The target is Cystatin domain-containing protein, from Coluteocarpeae.

Target sequence: MGEPGAPDWTAADTLHVFMRLRCEPEDIPEDVLNPFGKGPYLSLEEELRLINKQVEDSEGFDINFKEFRDIYNYQPVDFDDKEYVMPPETHGELMDRLSRDSLEIYNERKGTRFELVKVFKANYHETGIPATMYFITFQGKDPSDDDEPKDFRAKVCHFSYSPNKYHSCELKPVKNVHFIETEEQEYAKKRRLAEELSNAGK

Starting binder sequence: MSEIIEFLLSLLRFVKSFIILTKKERDEYKELFKELDEEYMQGVTDEEVDEELVERVIDFVVNVFNSRLKRLQ

The two are predicted to dock like this:
């Protein structure tokens, strides 16, 4: 089964995982191949198959990045990162904003009054200049309802100079999101720290 | 705020997200990003933007992509 012509990467369809374009093997920074110091990893073929399966099974929302080298188009959001967003907003502040906007759309559609409680995690891949696809997992609570807070996931294509595309916002059925959130931010921060330390070591 | 600077920052982020940079390329990326960030935070307008900085960012991006495409050939 061949691929059709090049897809619109800003559309709702889930993009397959691919390896980022590499330099010569001897020039690849060590933190890229072993971001957590835990090597060896699976073979590249096996890794690609596993991460693709995780993306397919979760529609891009749940990827266990600790199992993988830092060589793929899908990446975790480090909420403290300032390099992937326009100053002065942090990446986490952008996730908060996109989550609140997604909830507003959900509320209009469903007649609810959910308010953002917190963002647990987010994944992203680039789609084109200047757009990024975000896969955000977050918690909302309807203050007019005594029910416990509910988990949501939203897919948003964020553009620097155009209105965002809010592709979806829906309830997430996964019951252990809080535990996953703790691990996800820890590993996202570790990946960025490893890159910074490697560059400083020259 | 400068739309040119915002575009160039987005272009640098795009490059880093699609390309595994060498340590030398990361150094150049970081230098260019810092210079763009400083102009952005100072409120430089599109009319005031440093045209040589724009050219350096574009050259960096083109050179990195060309290097990777030659490797694929």
């Amino acid at each position: 089964m061949g691929e059709p012509g090049a897809p619109d990467w800003t559309a709702a369809d889930t993009l397959h995982v691919f390896m980022r374009l590499r330099c010569e093997p001897e020039d690849i920074p060590e933190d890229v191949l072993n971001p957590f110091g835990k090597g060896p990893y699976l073979s590249l073929e096996e890794e690609l198959r596993l991460i693709n399966k995780q993306v397919e099974d979760s529609e891009g929302f749940d990827i266990n990045f600790k199992e993988f080298r830092d060589i793929y188009n899908y990446q975790p959001v480090d909420f403290d990162d300032k390099e992937y967003v326009m100053p002065p907003e942090t990446h986490g502040e952008l996730m908060d904003r996109l989550s609140r906007d997604s909830l507003e759309i959900y509320n209009e559609r469903k007649g609810t009054r959910f308010e953002l409680v917190k963002v647990f995690k987010a994944n992203y891949h680039e789609t084109g200049i200047p757009a990024t696809m975000y896969f955000i997992t977050f918690q909302g609570k309807d203050p007019s309802d005594d029910d416990e807070p509910k988990d949501f996931r939203a897919k948003v294509c964020h553009f620097s100079y155009s209105p965002n595309k809010y592709h979806s916002c829906e309830l997430k059925p996964v019951k252990n999101v809080h535990f996953i959130e703790t691990e996800e931010q820890e590993y996202a921060k570790k990946r960025r720290l490893a890159e910074e330390l490697s560059n400083a070591g020259k | 705020m400068s739309e040119i600077i915002e575009f160039l920052l987005s272009l640098l982020r795009f490059v880093k997200s699609f390309i595994i940079l060498t340590k030398k390329e990361r150094d150049e990326y970081k230098e260019l990003f810092k210079e763009l960030d400083e102009e952005y935070m100072q409120g430089v307008t599109d009319e005031e933007v440093d045209e040589e900085l724009v050219e350096r960012v574009i050259d960096f991006v083109v050179n990195v992509f060309n290097s990777r495409l030659k490797r694929l050939q």

Every structure and binding outcome here comes from computation rather than experiment.

Predicted binding to the target, given I20K and N63K in the binder, drops sharply. In the starting design, our baseline, loop residue I20 nestles against target R20, R22, V32 and I71 and shares a backbone hydrogen bond with target L21. Binder N63, in helix 3, has no lasting contact. The mutant cannot be placed reliably on the target, plausibly because lysine brings a charge into a partly hydrophobic site flanked by arginines. Neither mutation is kept.

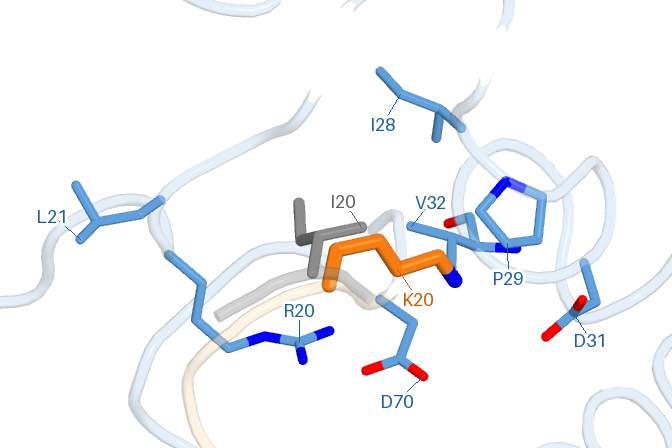
I20K laid onto the earlier pose, with the old side chain gray, the new one orange and target residues, including R20, L21 and V32, blue. Only one of the repeated predictions is pictured each time, with dashes for its possible hydrogen bonds; the description keeps to bonds found in a majority of the models.

Let's talk about E6Y with I20V. The pair leaves predicted binding about the same. Valine, hydrophobic and β-branched like isoleucine, preserves the contacts at binder position 20. In helix 1, Y6 still lies against target M86 and Y161, and trades a hydrogen bond with Y161 for one with the backbone of target S160. With no clear gain, the baseline stays.

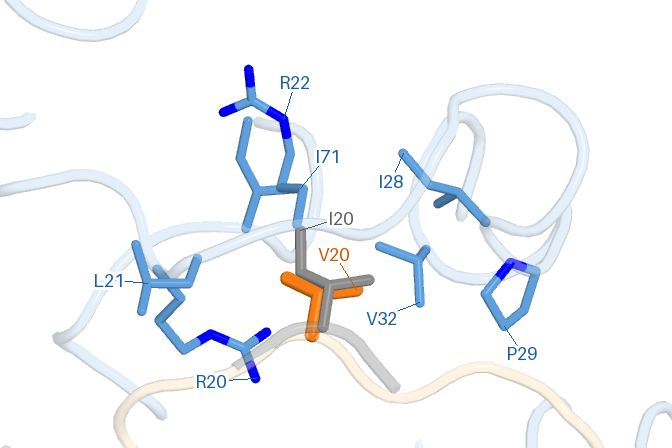
I20V among target R20, R22, V32 and I71.

If you make R13F, R26Y and R68Y, modelled binding goes down. Binder R13 normally hydrogen-bonds to the backbone of target E83 and V85, while R26, in helix 2, forms a salt bridge with target D31 and a hydrogen bond with target N199. Neither aromatic replacement finds a stable partner, and the binder shifts. Y68 keeps target L21 but loses R22 and C23. The lost polar bonds are a likely cause, and the mutant is dropped.

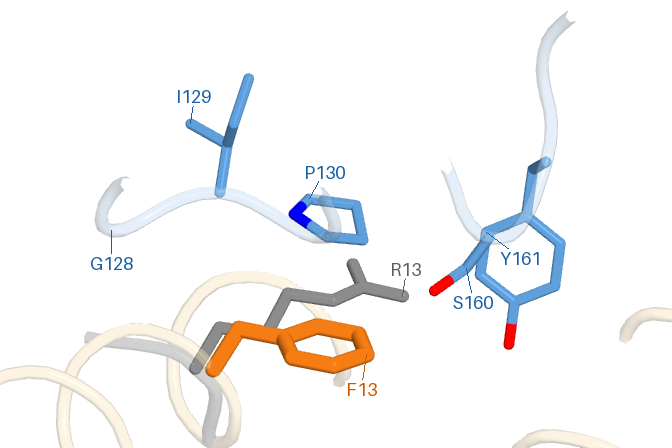
R13F near target P130, S160 and Y161, with the old binder laid onto the new pose.

Binding after S10D and F14M is predicted to be better than the baseline's. In helix 1, D10 keeps serine's hydrogen bond to target S160, and its carboxylate may be the stronger acceptor. M14 rests on target I129, whereas phenylalanine touches E126 and G128. Binder K30 also gains a salt bridge to target E83. Either mutation could be responsible, and both enter the new baseline.

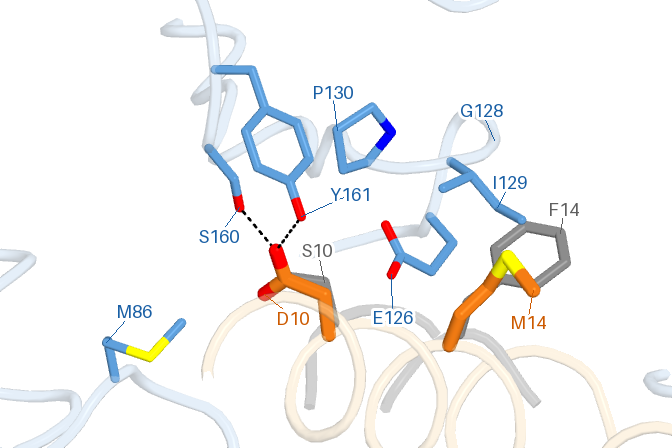
S10D and F14M with target E126, G128, I129 and S160.

Per the model, combining R13H, K16L and I20K probably lowers affinity a great deal. In the baseline, R13 hydrogen-bonds to the backbone of target V85, and K16 forms salt bridges with target E83 and E195. Histidine has less reach, leucine has no charge, and lysine again replaces the hydrophobic I20. No dependable bound structure emerges to separate these possible causes, and the baseline stands.

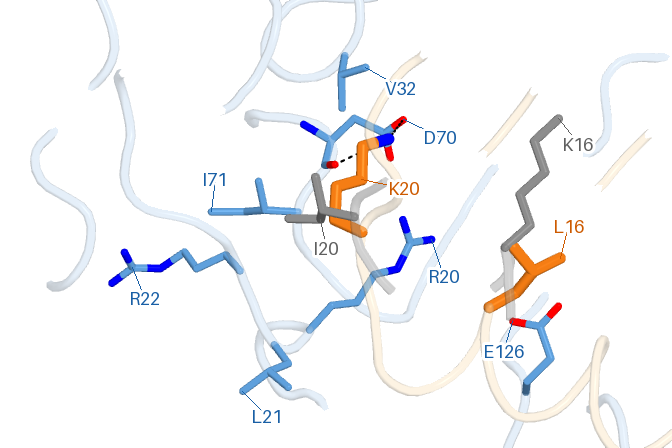
I20K and K16L with target R20, V32, I71 and E126.

With K16L and R26E in place, computed binding is far weaker than for the baseline. Binder K16 and R26 together pair with three target acids: D31, E83 and E195. The mutant's placement is uncertain, but removing one positive charge and reversing another would be expected to suit this acidic surface poorly. Both mutations are discarded.

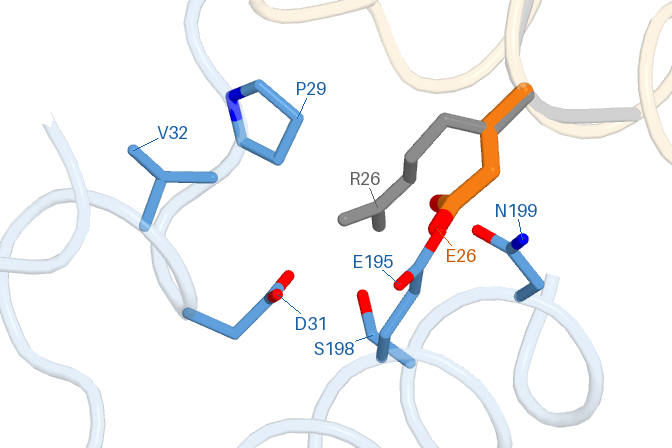
R26E laid onto the earlier pose, beside target D31, E195 and N199.

Expected binding, given F7L, R26E and R68K, falls steeply. Binder F7 only grazes target Y161, while R68 lies along target L21, R22 and C23. The mutant settles into no convincing complex. Repulsion between E26 and target D31 and E195 is a natural suspect, although the other mutations may contribute. We keep the baseline.

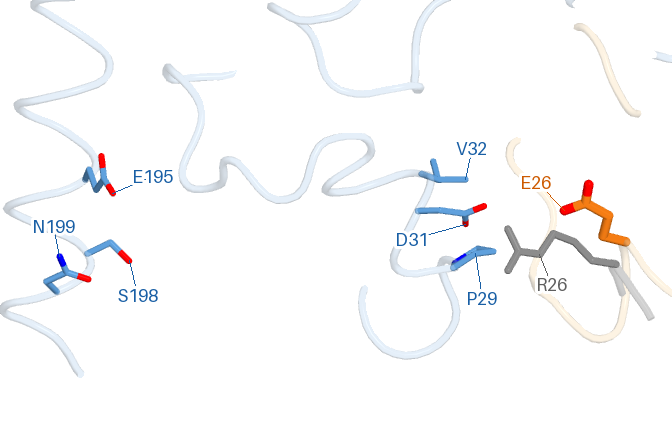
R26E with target P29, D31 and E195.

Consider L9K with L21R. Together they badly hurt predicted binding. Binder L9 makes hydrophobic contact with target M86 and P87, and binder L21 just brushes target P29. Both leucines become charged, and no trustworthy pose results. Losing the nonpolar contact at position 9 is one reasonable explanation, and neither mutation goes forward.

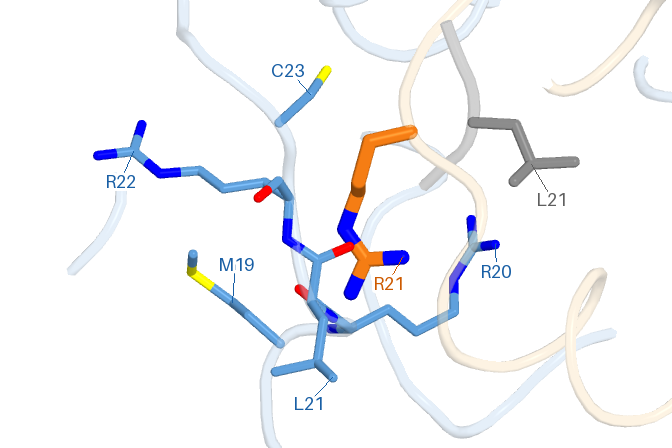
Binder L21R laid onto the earlier pose, near target R20, L21 and R22.

If you make R13H and I20K, modelled binding goes down sharply, again without a reliable pose. This time binder K16 is intact, so a large loss does not require K16L. Every mutant carrying I20K has fared similarly, which suggests that the site by target V32 and I71 disfavors lysine, though that mutation never appears alone. The baseline is unchanged.

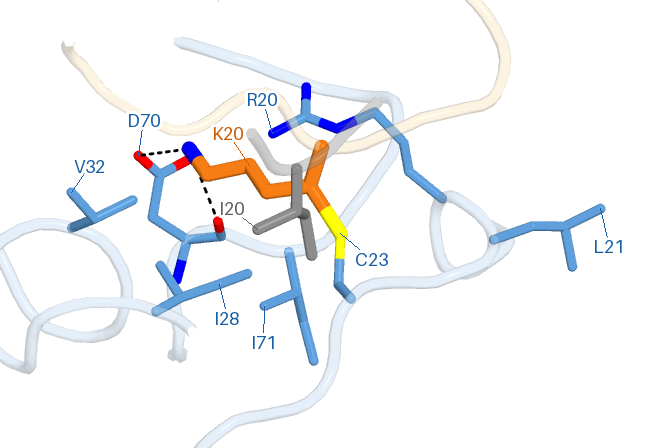
I20K beside target R20, I28, V32 and I71.

Binding after R13L, I19W and R26N is computed to be far worse than the baseline's. Leucine cannot supply arginine's side-chain hydrogen bond to target V85, and asparagine cannot form salt bridges with target D31 and E195. Tryptophan adds bulk where binder I19 meets target L21. Any of these could matter, since the bound arrangement is unresolved, and all are set aside.

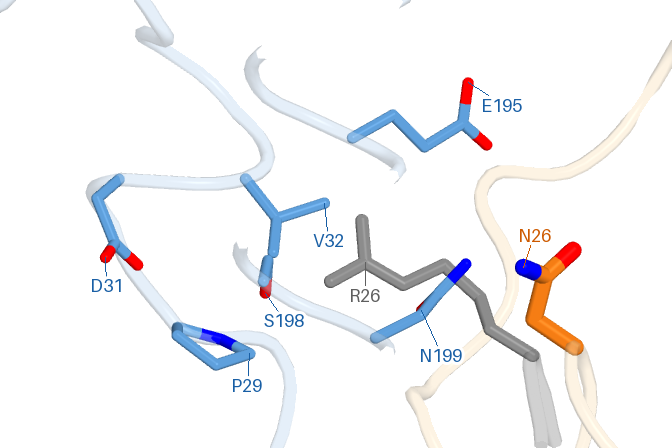
R26N near target D31, E195 and N199.

According to the model, L11I, R26K and R68S together probably cut affinity severely. Binder position 11 has no consistent contact either way. K26 keeps the positive charge yet only skims target D31 and V32, losing arginine's salt bridges and its hydrogen bond to target N199. This hints that reach and the guanidinium group matter as well as charge. However, S68 also gives up most of the contact along target L21 to C23, so the cause may be shared. The baseline holds.

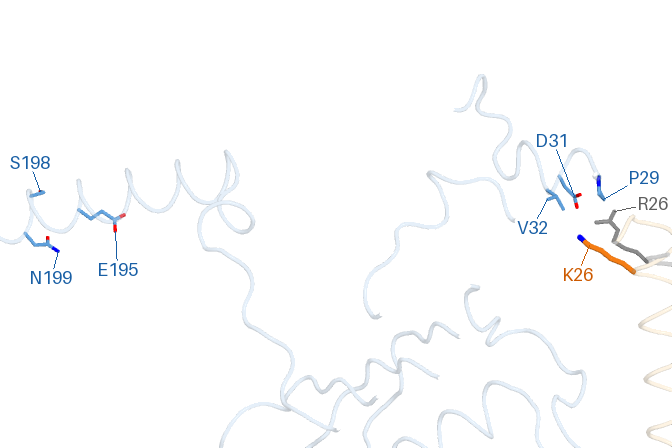
R26K with target D31, V32, E195 and N199.

With L9V and K23Y in place, predicted binding is weaker than for the baseline. The shorter V9 touches target Y161 instead of M86 and P87. Y23 stays against target P29 but hydrogen-bonds to the backbone of target E30 instead of to S198. Elsewhere, binder K16 loses its salt bridge to target E195. The new contacts apparently fail to repay the old, and the mutant is dropped.

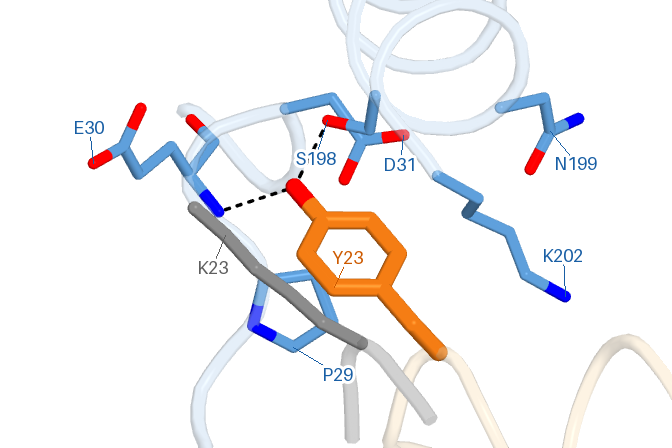
K23Y beside target P29, E30 and S198.

Computed binding, given R68E and R71M in helix 3, drops a long way. M71 still lies along target R22, C23 and E24, but lacks arginine's salt bridge to E24 and hydrogen bond to the R22 backbone. Binder E68 gains a hydrogen bond to that backbone while losing target C23. Removing positive charge near target R22 might look helpful, but the lost interactions seem to outweigh any relief. Both arginines stay.

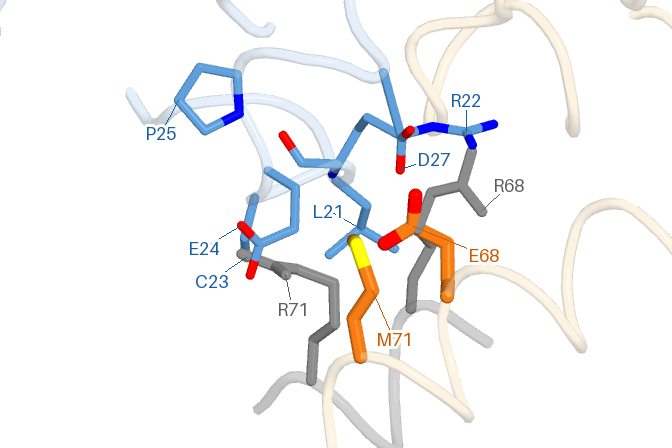
R71M and R68E along target L21, R22, C23 and E24.

Now take D10G with F18V. This pair hurts modelled binding. Glycine loses the hydrogen bond to target S160 and may also loosen helix 1. Binder F18 spreads its ring across target W9, F18, E126 and G128, of which valine reaches only E126, although the backbone hydrogen bond with target L21 survives. Both losses may count, and neither mutation is kept.

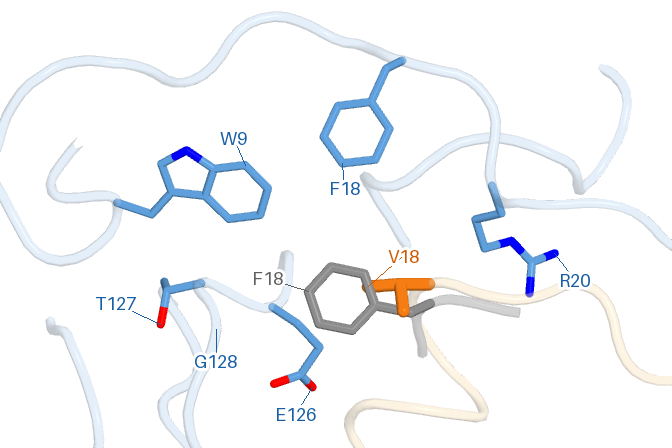
Binder F18V among target W9, F18, E126 and G128.

If you make R13M and F18K, binding is expected to go down. M13 still touches target V85 but no longer hydrogen-bonds to it. K18 retains the backbone bond with target L21 and none of the ring's packing. As with valine, backbone pairing alone appears not to replace an aromatic side chain at binder position 18. The baseline remains.

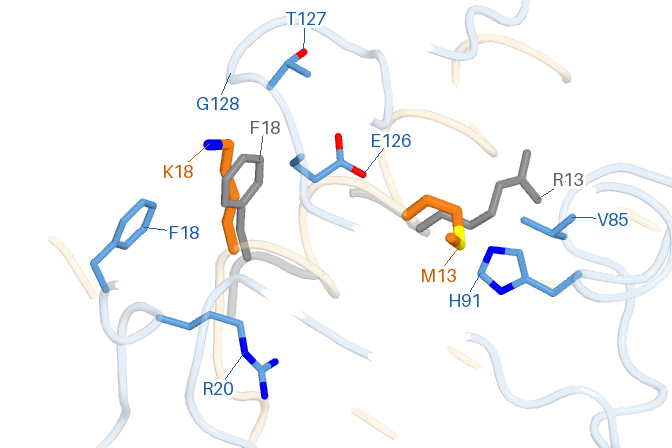
Binder F18K and R13M with target F18, V85 and E126.

Binding after I20L, L21I and K30R is predicted to be much worse than the baseline's. Each swap looks conservative, yet no credible complex forms. In the baseline, binder L21 hardly meets the target, and K30 pairs with target E83, as arginine could in principle. Since valine is tolerated at binder position 20, β-branching may matter there, but the contacts do not explain this result. The mutant is discarded.

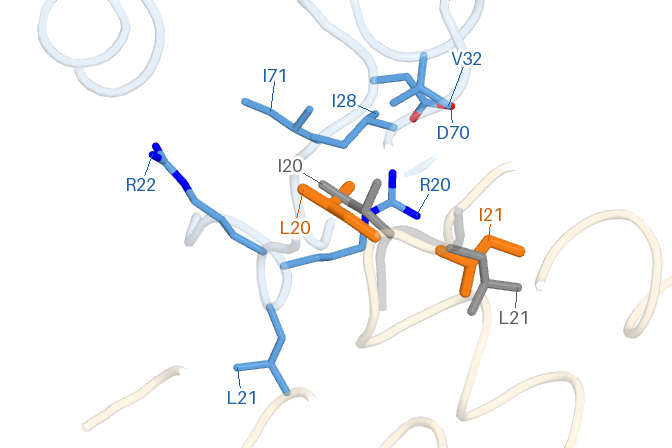
Binder I20L and L21I near target R20, R22, V32 and I71.

Per the model, D27E, Y29L and D37Q together probably boost affinity greatly. All three original residues, in binder helix 2, make only glancing contact. The longer E27 now rests against target N199, and L29 settles on target Y84. Q37 lies against target P87 and hydrogen-bonds to the backbone of target K82 and V85, plausibly because its amide reaches farther than aspartate and can donate hydrogen bonds. Binder D10 also engages target S160 more fully, while binder R13 lets go of target V85. No single mutation can be credited, and all three join the baseline.

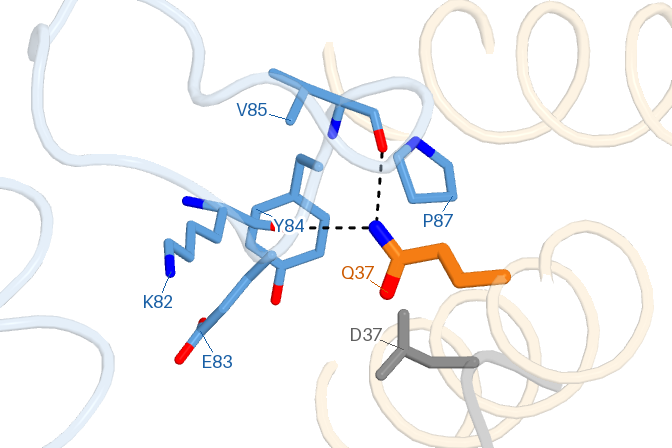
D37Q with target K82, V85 and P87.

With E6L, R13H and Q37W in place, computed binding is far weaker than for this new baseline. There, R13 forms a salt bridge with target E126 and hydrogen bonds with target T132, Y134 and the Y84 backbone, whereas H13 scarcely reaches E126. W37 covers target V85, M86 and P87 but loses glutamine's hydrogen bonds. L6 keeps target Y161 while losing M86 and S160. Added bulk seems a poor substitute for the polar network, and these mutations are dropped.

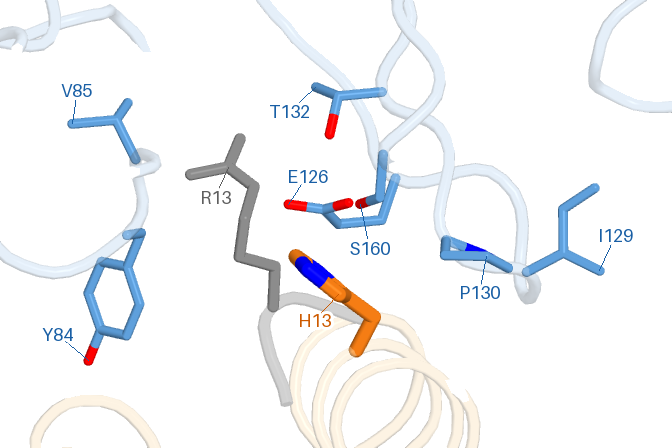
R13H among target Y84, E126 and T132.

The best design overall carries S10D, F14M, D27E, Y29L and D37Q. It is predicted to bind far better than the start, with a confidently modelled interface.

Final binder sequence: MSEIIEFLLDLLRMVKSFIILTKKEREELKELFKELQEEYMQGVTDEEVDEELVERVIDFVVNVFNSRLKRLQ

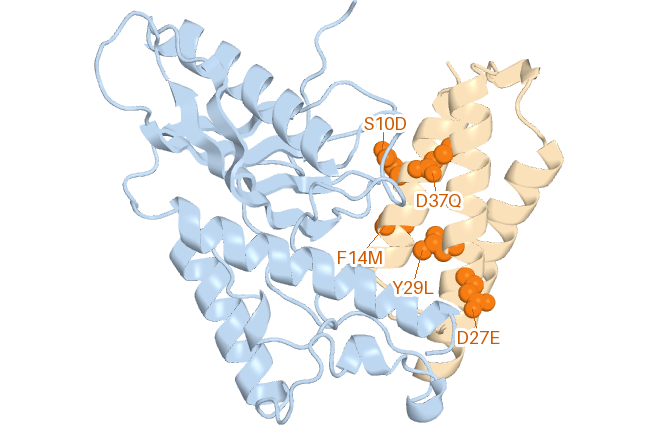
The whole final complex, with the target pale blue, the binder pale orange and side chains that differ from the start as orange spheres.

For this target, the predictions favor hydrophobic anchors surrounded by long polar side chains, although every mutant combines mutations, so each preference is an inference. At the center, binder positions 18 to 20 hydrogen-bond through their backbone to target R20 and L21. They do best with an aromatic ring at 18 and a β-branched hydrophobic residue, isoleucine or valine, at 20.

Around that center, the predictions favor arginine at binder position 13 for target E126, T132 and Y134, at 26 for target D31 and N199, and at 68 and 71 for the target stretch from L21 to E24. Binder lysines 16 and 30 pair with target E195 and E83. In helix 1, leucine at 9 suits target M86, and aspartate at 10, alongside methionine at 14, suits target S160. In helix 2, the favored set is glutamate at 27, leucine at 29 against target Y84, and glutamine at 37 reaching the target backbone.

The predictions argue against placing charge at binder positions 9, 18 or 20, replacing the interface arginines, or trading hydrogen bonds for aromatic bulk. Even mild swaps such as R26K and I20L deserve caution, since both appear in mutants with large predicted losses.